# Antibody edits against DNA-binding protein KGY66_03395

The target is DNA-binding protein KGY66_03395, from a Thermoplasmatota archaeon.

Target sequence: MADEDELEELKKKKMQELKEKQGSEEVQEEAKQQMEAQKKAMLRKVMTPDARERLGRVRMARPQLAEQIESQIIALAQRGGTEGKIDDETLKKLLKKLSGQKKEINIKRR

Starting antibody Fv, numbered sequentially along each chain: VH: QVKLVESGGGVVQPGRSLRLSCEASGFTSIGQADHWVRQAPGKGLEWVAVIYNLLDRIYYADSVKGRFTISRDNSKNTVFMQMDSLRAEDTAVYYCHRSGIYPESGDTYWGQGTLVTVSS VL: DIQMTQSPSTLSASVGDRVTITCRASQSISSDLAWYQQKAGKAPKLLIYKATSLQSGVPSRFSGSGSETDFTLTISSLQPDDVATYYCQQSKTVRLTFGQGTKVEIK

In silico complex, binder last:
């Protein structure tokens, strides 16, 4: 009797812990998907098709760089700082700046 | 640790020009914004201009638009402000101010200021 | 531009008093508000960012509250070292604006 009650209580506690863990993961995944959809929508609003295509090629080769660029464009757009759409020429210029800036800083500090 | 040091302040007559510099020590990040903020004697803080490292987007306060030009030389980690057609009301201490692009960060820096006096 | 209105313009209080400074934005700025302290002859010093987050090294007697349009800086127990002018600043947009300032004095 007492041993069966203790075992049943342990099973109930374990079941509750699993449900809470599963629910938290589902909420986090849904929030991530919604955030990604919002990011895509913002990028379509503030970038020309040619610029987005170039960013897509950057993502294929250098995914961390592409994510960094996307996050900064979105942050600036949310503050009203894109003033129309970012075109392909502007994106090329940004890519050139980001590639060269690391080297210059390191050279000057040595 | 980022340290900002302004220079180029002085006394000039109305209609003349002056160039301010702000040298930064420390690493430059891609998400930073560099501002000029001024304070007239006995008055409050007034934002003047910004240059965003990302996309080189530049914005000016209406009171200086067309007369002041902000720029950056990334090779020297230096921000400039060319001030043309100066007026008496431009008399102020000019601060260089660096912030992150994300307002949720406390990553913000100020220089000591440089005094610009515009008088006859 | 987003107008920031601070109140009061000048505040005189005794050591140990609770001090409250308010800042109102002309439109919603979410929580994109900072509080600065400026002492005579010095550059502004960040106290609070994102409306409620205490900057590292700032005494815990300082706190920020509010969102959207109405914001408050509170000093729970005023100290002599707190004599300064205080500014709110919005960063919701690329064109920053400051409140006109609140000068805090000891009686």
């Amino acid at each position: 009797m007492a041993d069966e009650d203790e075992l049943e209580e342990l099973k109930k506690k374990k079941m509750q812990e699993l449900k809470e863990k599963q629910g938290s993961e589902e909420v986090q995944e849904e929030a991530k998907q919604q955030m990604e959809a919002q990011k895509k929508a913002m990028l379509r609003k503030v970038m020309t098709p040619d610029a987005r295509e170039r960013l897509g090629r950057v993502r294929m080769a250098r995914p961390q760089l592409a994510e960094q660029i996307e996050s900064q464009i979105i942050a600036l757009a949310q503050r009203g700082g894109t003033e129309g759409k970012i075109d392909d020429e502007t994106l090329k210029k940004l890519l050139k700046k980001l590639s060269g800036q690391k080297k210059e800083i390191n050279i000057k500090r040595r | 640790q980022v340290k900002l040091v302004e220079s180029g302040g002085g006394v000039v007559q109305p209609g003349r020009s002056l160039r301010l510099s702000c040298e930064a020590s420390g690493f430059t990040s891609i998400g930073q914004a560099d501002h000029w903020v001024r304070q007239a004697p006995g008055k409050g803080l007034e934002w003047v201009a910004v240059i965003y490292n990302l996309l080189d987007r530049i914005y000016y306060a209406d009171s200086v638009k067309g007369r002041f030009t902000i720029s950056r030389d990334n090779s020297k980690n230096t921000v400039f402000m060319q001030m043309d057609s100066l007026r008496a009301e431009d008399t102020a201490v000019y601060y260089c101010h660096r912030s992150g692009i994300y307002p949720e960060s406390g990553d913000t820096y100020w220089g000591q200021g440089t005094l610009v006096t515009v008088s006859s | 531009d987003i107008q920031m209105t601070q109140s009061p313009s000048t505040l005189s209080a005794s050591v140990g008093d609770r001090v409250t400074i308010t800042c109102r934005a002309s439109q919603s700025i979410s929580s994109d508000l900072a509080w600065y302290q400026q002492k005579a002859g010095k550059a502004p010093k960040l106290l609070i960012y994102k409306a409620t987050s205490l900057q590292s090294g700032v005494p815990s007697r300082f706190s920020g509250s509010g969102s959207e349009t109405d914001f408050t800086l509170t000093i729970s127990s005023l100290q002599p070292d707190d004599v300064a002018t205080y500014y709110c600043q919005q960063s919701k947009t690329v064109r920053l604006t400051f409140g006109q300032g609140t000068k805090v004095e000891i009686k």

All structures and changes in binding described here come from computation, not measurement.

## Candidate 1: heavy-chain D56→G

The D56→G variant's predicted binding falls far below that of the baseline, the best design so far and here the starting antibody. In CDR-H2, D56 forms a salt bridge with target K97. Glycine removes the charge and loosens the backbone, which may be why no reliable pose emerges. The edit is dropped.

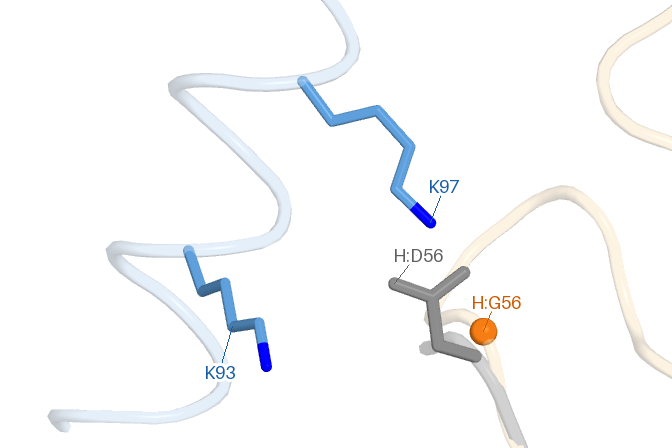
Heavy-chain D56→G near target K93 and K97, with the old side chain gray, the new one orange and target residues blue. The close-ups each come from a single predicted structure, whose polar contacts are dashed; the text goes by what most predictions agree on, which may be fewer bonds.

## Candidate 2: heavy-chain Y52→S

The Y52→S variant is predicted to bind much less strongly. This CDR-H2 tyrosine rests against target L76 and hydrogen-bonds to target R79. Serine keeps a hydroxyl but lacks the ring, so it likely reaches neither partner. The model cannot place the variant with confidence, and Y52 stays.

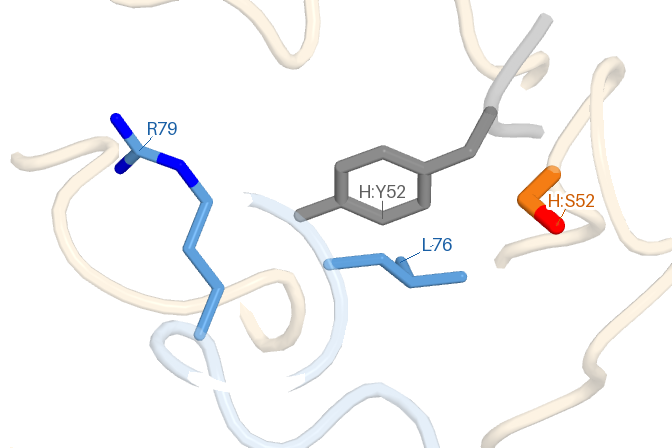
Heavy-chain Y52→S beside target L76 and R79.

## Candidate 3: heavy-chain L55→N and Y59→R

If L55→N and Y59→R go ahead, the baseline is expected to remain the better binder. In CDR-H2, L55 lies against target L76 and I86, while Y59 touches target G81 and hydrogen-bonds to its backbone. The variant's pose is uncertain. Polar asparagine plausibly suits the hydrophobic patch poorly, but arginine may also contribute. Neither edit is kept.

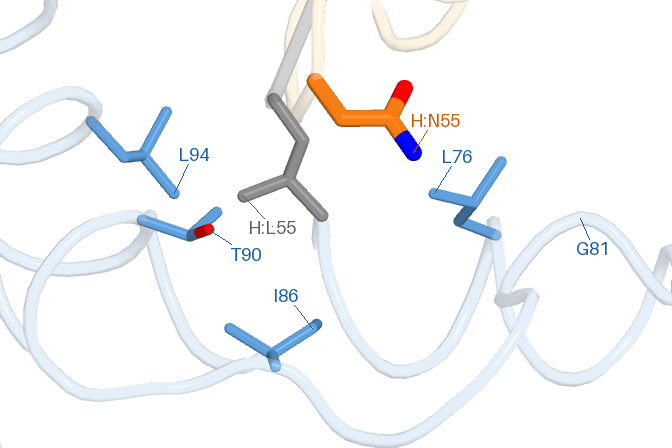
Heavy-chain L55→N among target L76, I86 and L94.

## Candidate 4: heavy-chain I30→F and E104→R

The I30→F, E104→R variant's predicted binding outperforms the baseline. In CDR-H1, I30 contacts target Q68 and L98. In a shifted pose, F30 contacts target L65 and Q68, and its backbone hydrogen-bonds to Q68. In CDR-H3, E104 has no lasting contact, and R104 only grazes target E8.

Heavy-chain L54 also gains contact with target Q68, and light-chain K50 with target D5. The larger ring may cover the helix better, though the edits' contributions cannot be separated. Both enter the baseline.

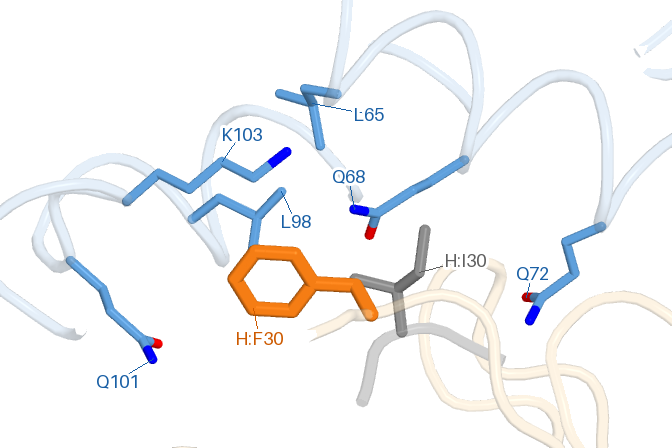
Heavy-chain I30→F near target L65, Q68 and L98.

## Candidate 5: heavy-chain D107→E

The D107→E variant is predicted to bind more strongly. Neither acid makes a steady target contact from this CDR-H3 position. The pose moves, separating heavy-chain L55 from target L94 and light-chain K50 from target D5, and breaking the backbone hydrogen bond between light-chain V94 and target R79. These contacts do not explain the gain. E107 is carried forward.

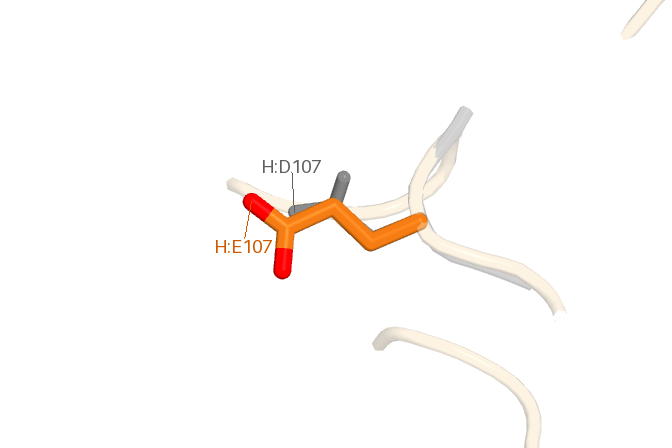
Heavy-chain D107→E, with no target residue near enough to draw.

## Candidate 6: heavy-chain R57→F and light-chain K92→R

With R57→F and K92→R in place, the baseline is predicted to be the better binder. In CDR-H2, R57 touches target L76, and F57 adds target I86. At light-chain position 92, in CDR-L3, both residues merely brush target R79.

The antibody shifts and gains some contacts, including a backbone hydrogen bond from heavy-chain I101 to target R79. However, heavy-chain F30 and Q32 lose their backbone hydrogen bonds to target Q68 and Q72, which may outweigh the gains. Both edits are discarded.

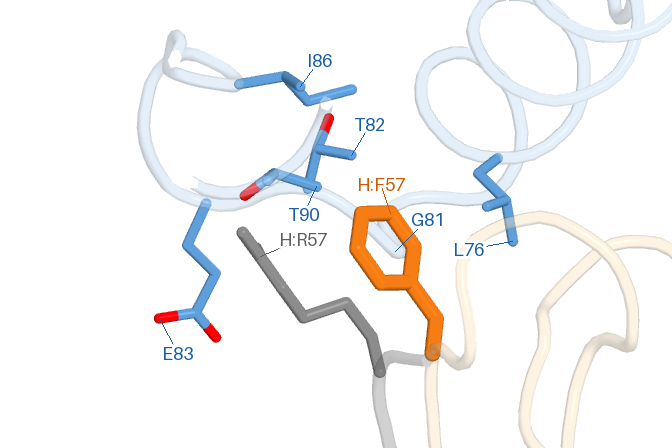
Heavy-chain R57→F near target L76 and I86.

## Candidate 7: heavy-chain G31→N and L55→A

The G31→N, L55→A variant's modelled binding greatly underperforms the baseline. G31, in CDR-H1, hardly contacts target Q68 and Q72. L55 nestles against target Q72, I73 and L76, with a backbone hydrogen bond to Q72. No dependable pose is found. Alanine likely leaves the hydrophobic patch underfilled, although asparagine could also crowd the helix. The baseline is unchanged.

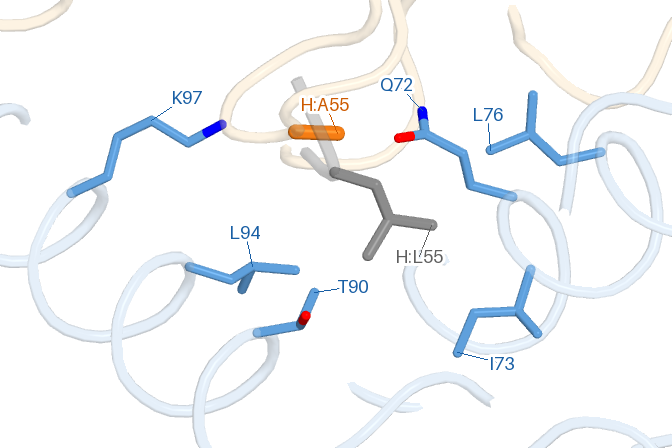
Heavy-chain L55→A beside target Q72, I73 and L76.

## Candidate 8: heavy-chain L54→A and light-chain T93→S

The L54→A, T93→S variant is expected to bind far less strongly. L54, in CDR-H2, fits among target Q68, I69, Q72, L94 and L98, and its backbone hydrogen-bonds to target Q72 and K97. T93, in CDR-L3, only skims target R79. The variant has no reliable pose. Losing leucine's bulk is the likelier cause, but the pairing leaves that unproven. Neither edit is retained.

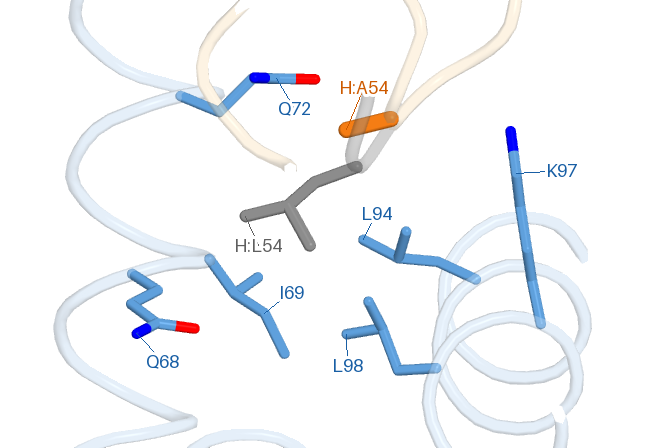
Heavy-chain L54→A among target Q68, I69, Q72, L94 and L98.

## Candidate 9: heavy-chain Y102→F

If Y102→F goes ahead, the baseline should be the better binder, according to the prediction. The backbone of Y102, in CDR-H3, hydrogen-bonds to target S71, whereas F102 only leans against it. As the pose shifts, heavy-chain P103 meets target R79 and heavy-chain F30 loses its bond to target Q68. The edit removes just a hydroxyl, yet both lost bonds involve the antibody's backbone, suggesting an indirect effect. Y102 stays.

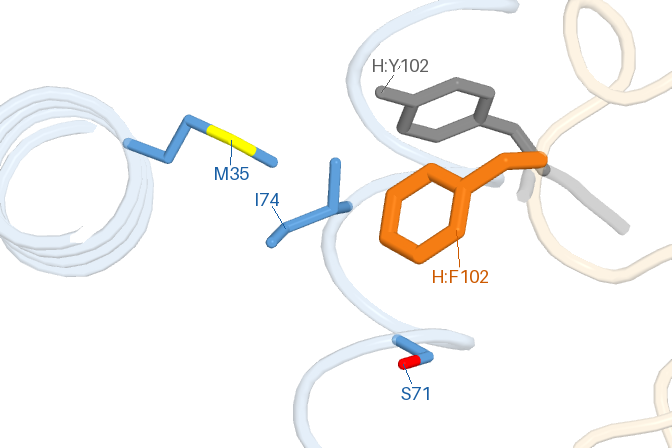
Heavy-chain Y102→F near target S71 and I74.

## Candidate 10: heavy-chain D56→Q and light-chain T93→W

The D56→Q, T93→W variant's predicted binding trails the baseline by a wide margin, and its pose is unresolved. Neutral glutamine cannot reproduce the salt bridge to target K97, which fits the result with glycine. Tryptophan also adds considerable bulk where T93 scarcely meets target R79, and may share the cost. Both edits are dropped.

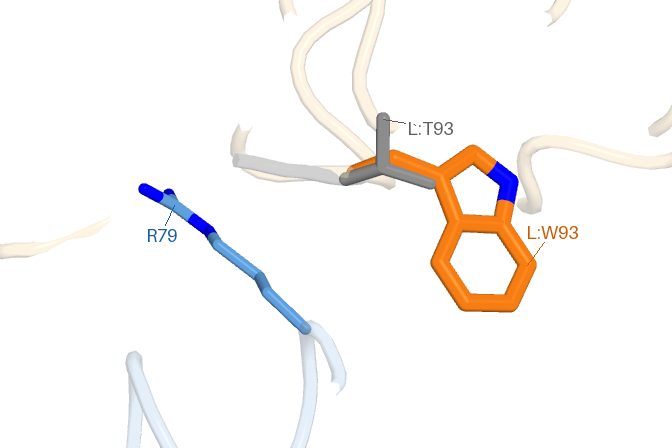
Light-chain T93→W beside target R79.

## Candidate 11: heavy-chain L54→A and D56→R

The L54→A, D56→R variant is predicted to bind much more weakly. Alanine gives up the leucine that fits against target I69, L94 and L98, while arginine puts a positive charge where aspartate pairs with target K97. Either could account for the absence of a credible pose. The baseline stands.

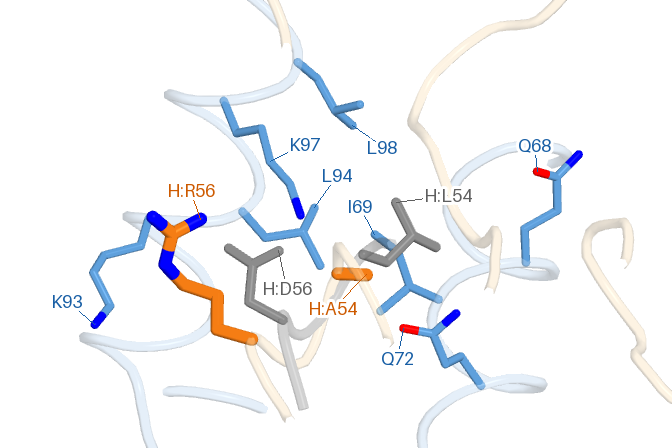
Heavy-chain L54→A and D56→R near target I69, L94, K97 and L98.

## Candidate 12: heavy-chain Y52→F and L54→V

Should Y52→F and L54→V go ahead, the baseline is expected to bind better. F52 still touches target L76, but loses contact with target Q72 and lacks the hydroxyl to bond with target R79. V54 reaches only target Q72 and L94, without leucine's other contacts or the backbone hydrogen bonds at this position.

The shifted pose adds some packing, but heavy-chain F30, Q32 and L55 lose backbone bonds to target Q68 or Q72. Even conservative replacements appear to loosen this region when combined. Neither is kept.

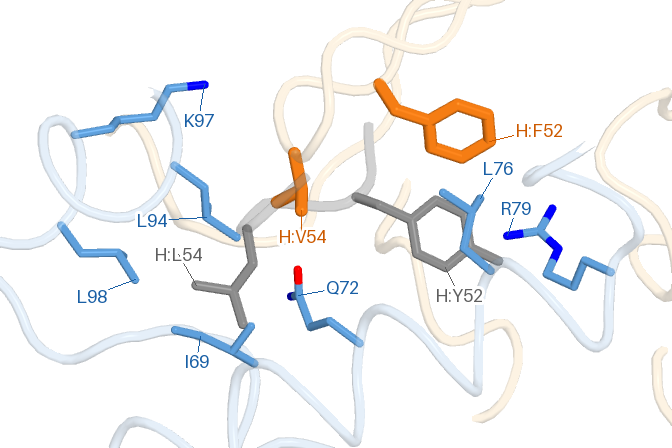
Heavy-chain Y52→F and L54→V near target Q72, L76, R79 and L94.

## Candidate 13: heavy-chain F30→L and light-chain K92→W

The F30→L, K92→W variant's computed binding underperforms the baseline. F30 now rests on target L98. L30 contacts target Q68 instead, preserving the backbone hydrogen bond to it. W92 only grazes target Q78 and R79, and heavy-chain L55 regains target L94. Position 30 may prefer an aromatic ring, but these modest contact changes do not settle the cause. F30 and K92 remain.

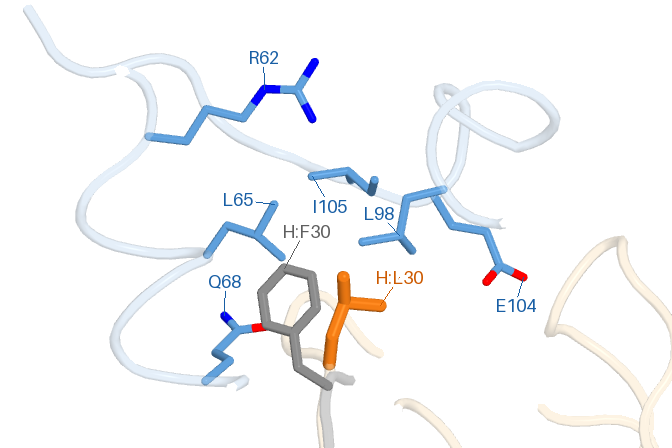
Heavy-chain F30→L near target L65, Q68 and L98.

## Candidate 14: heavy-chain L54→W and light-chain S91→T

The L54→W, S91→T variant is expected to bind far less strongly and cannot be placed reliably. Tryptophan may be too large for the space leucine fills between target I69, L94 and L98. In CDR-L3, the backbone of S91 hydrogen-bonds to target R79, and branched threonine could disturb that geometry. Both edits are set aside.

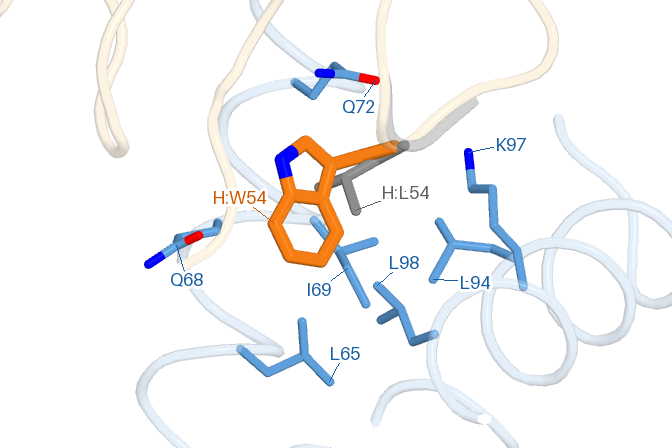
Heavy-chain L54→W among target I69, Q72, L94 and L98.

## Candidate 15: heavy-chain G31→S and G100→N

If G31→S and G100→N go ahead, the baseline is predicted to be outperformed as a binder. G31 barely reaches the target, whereas S31 sits against target Q68 and hydrogen-bonds to its backbone and to target Q72. Position 100, in CDR-H3, has no steady contact before or after.

Heavy-chain Y102 gains contact with target E67 and Q68, and light-chain V94 recovers its bond to target R79. Heavy-chain F30 and Q32 and light-chain S91 lose backbone hydrogen bonds. Serine's small polar side chain seems well suited to the two glutamines, although N100 may help indirectly. Both edits are kept.

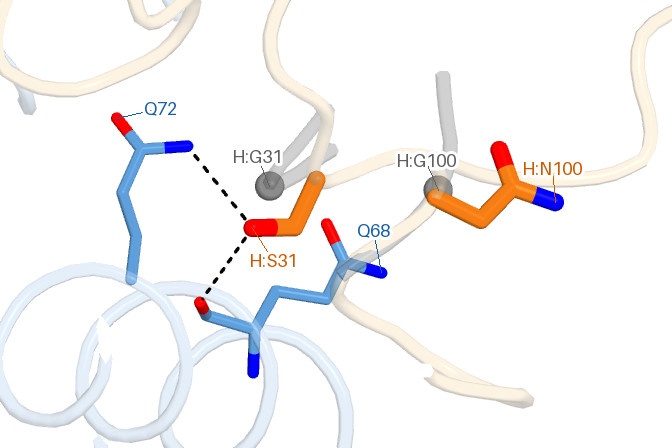
Heavy-chain G31→S and G100→N, with target Q68 and Q72.

## The final design and what the target favors

Candidate 15 is the best design overall, with far better predicted binding than the starting antibody and a confidently modelled interface. It carries heavy-chain I30→F, G31→S, G100→N, E104→R and D107→E.

Final sequence: VH: QVKLVESGGGVVQPGRSLRLSCEASGFTSFSQADHWVRQAPGKGLEWVAVIYNLLDRIYYADSVKGRFTISRDNSKNTVFMQMDSLRAEDTAVYYCHRSNIYPRSGETYWGQGTLVTVSS VL: DIQMTQSPSTLSASVGDRVTITCRASQSISSDLAWYQQKAGKAPKLLIYKATSLQSGVPSRFSGSGSETDFTLTISSLQPDDVATYYCQQSKTVRLTFGQGTKVEIK

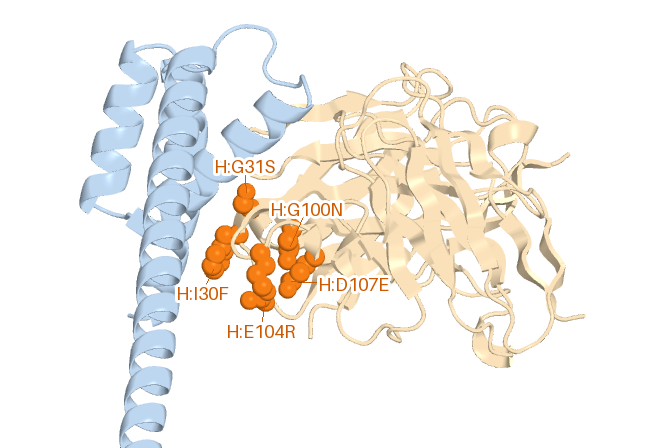
The final complex, with the target pale blue, the antibody pale orange and side chains that differ from the start as orange spheres.

The predictions favor a hydrophobic CDR-H2 tip flanked by polar partners. Heavy-chain L54 and L55 cover target I69, I73, L76 and L94, and their backbones bond to target Q72. Heavy-chain D56 supplies a negative charge for target K97, while heavy-chain Y52 offers a ring to target L76 and a hydroxyl to target R79.

Along the helix bearing target Q68 and Q72, the favored design has aromatic F30, small polar S31 and hydrophobic I101, all heavy-chain residues. Heavy-chain Y102 hydrogen-bonds to target E67. Further along, heavy-chain Y59 and light-chain V94 hold the backbones of target G81 and R79, respectively.

The predictions argue against removing the charge at heavy-chain position 56 or replacing heavy-chain Y52 or Y102. They also disfavor resizing heavy-chain L54 and making heavy-chain L55 smaller or polar, although those edits appear only in pairs. Extra hydrophobic contact alone does not ensure a predicted gain, particularly when hydrogen bonds to target Q68 and Q72 are lost without replacement.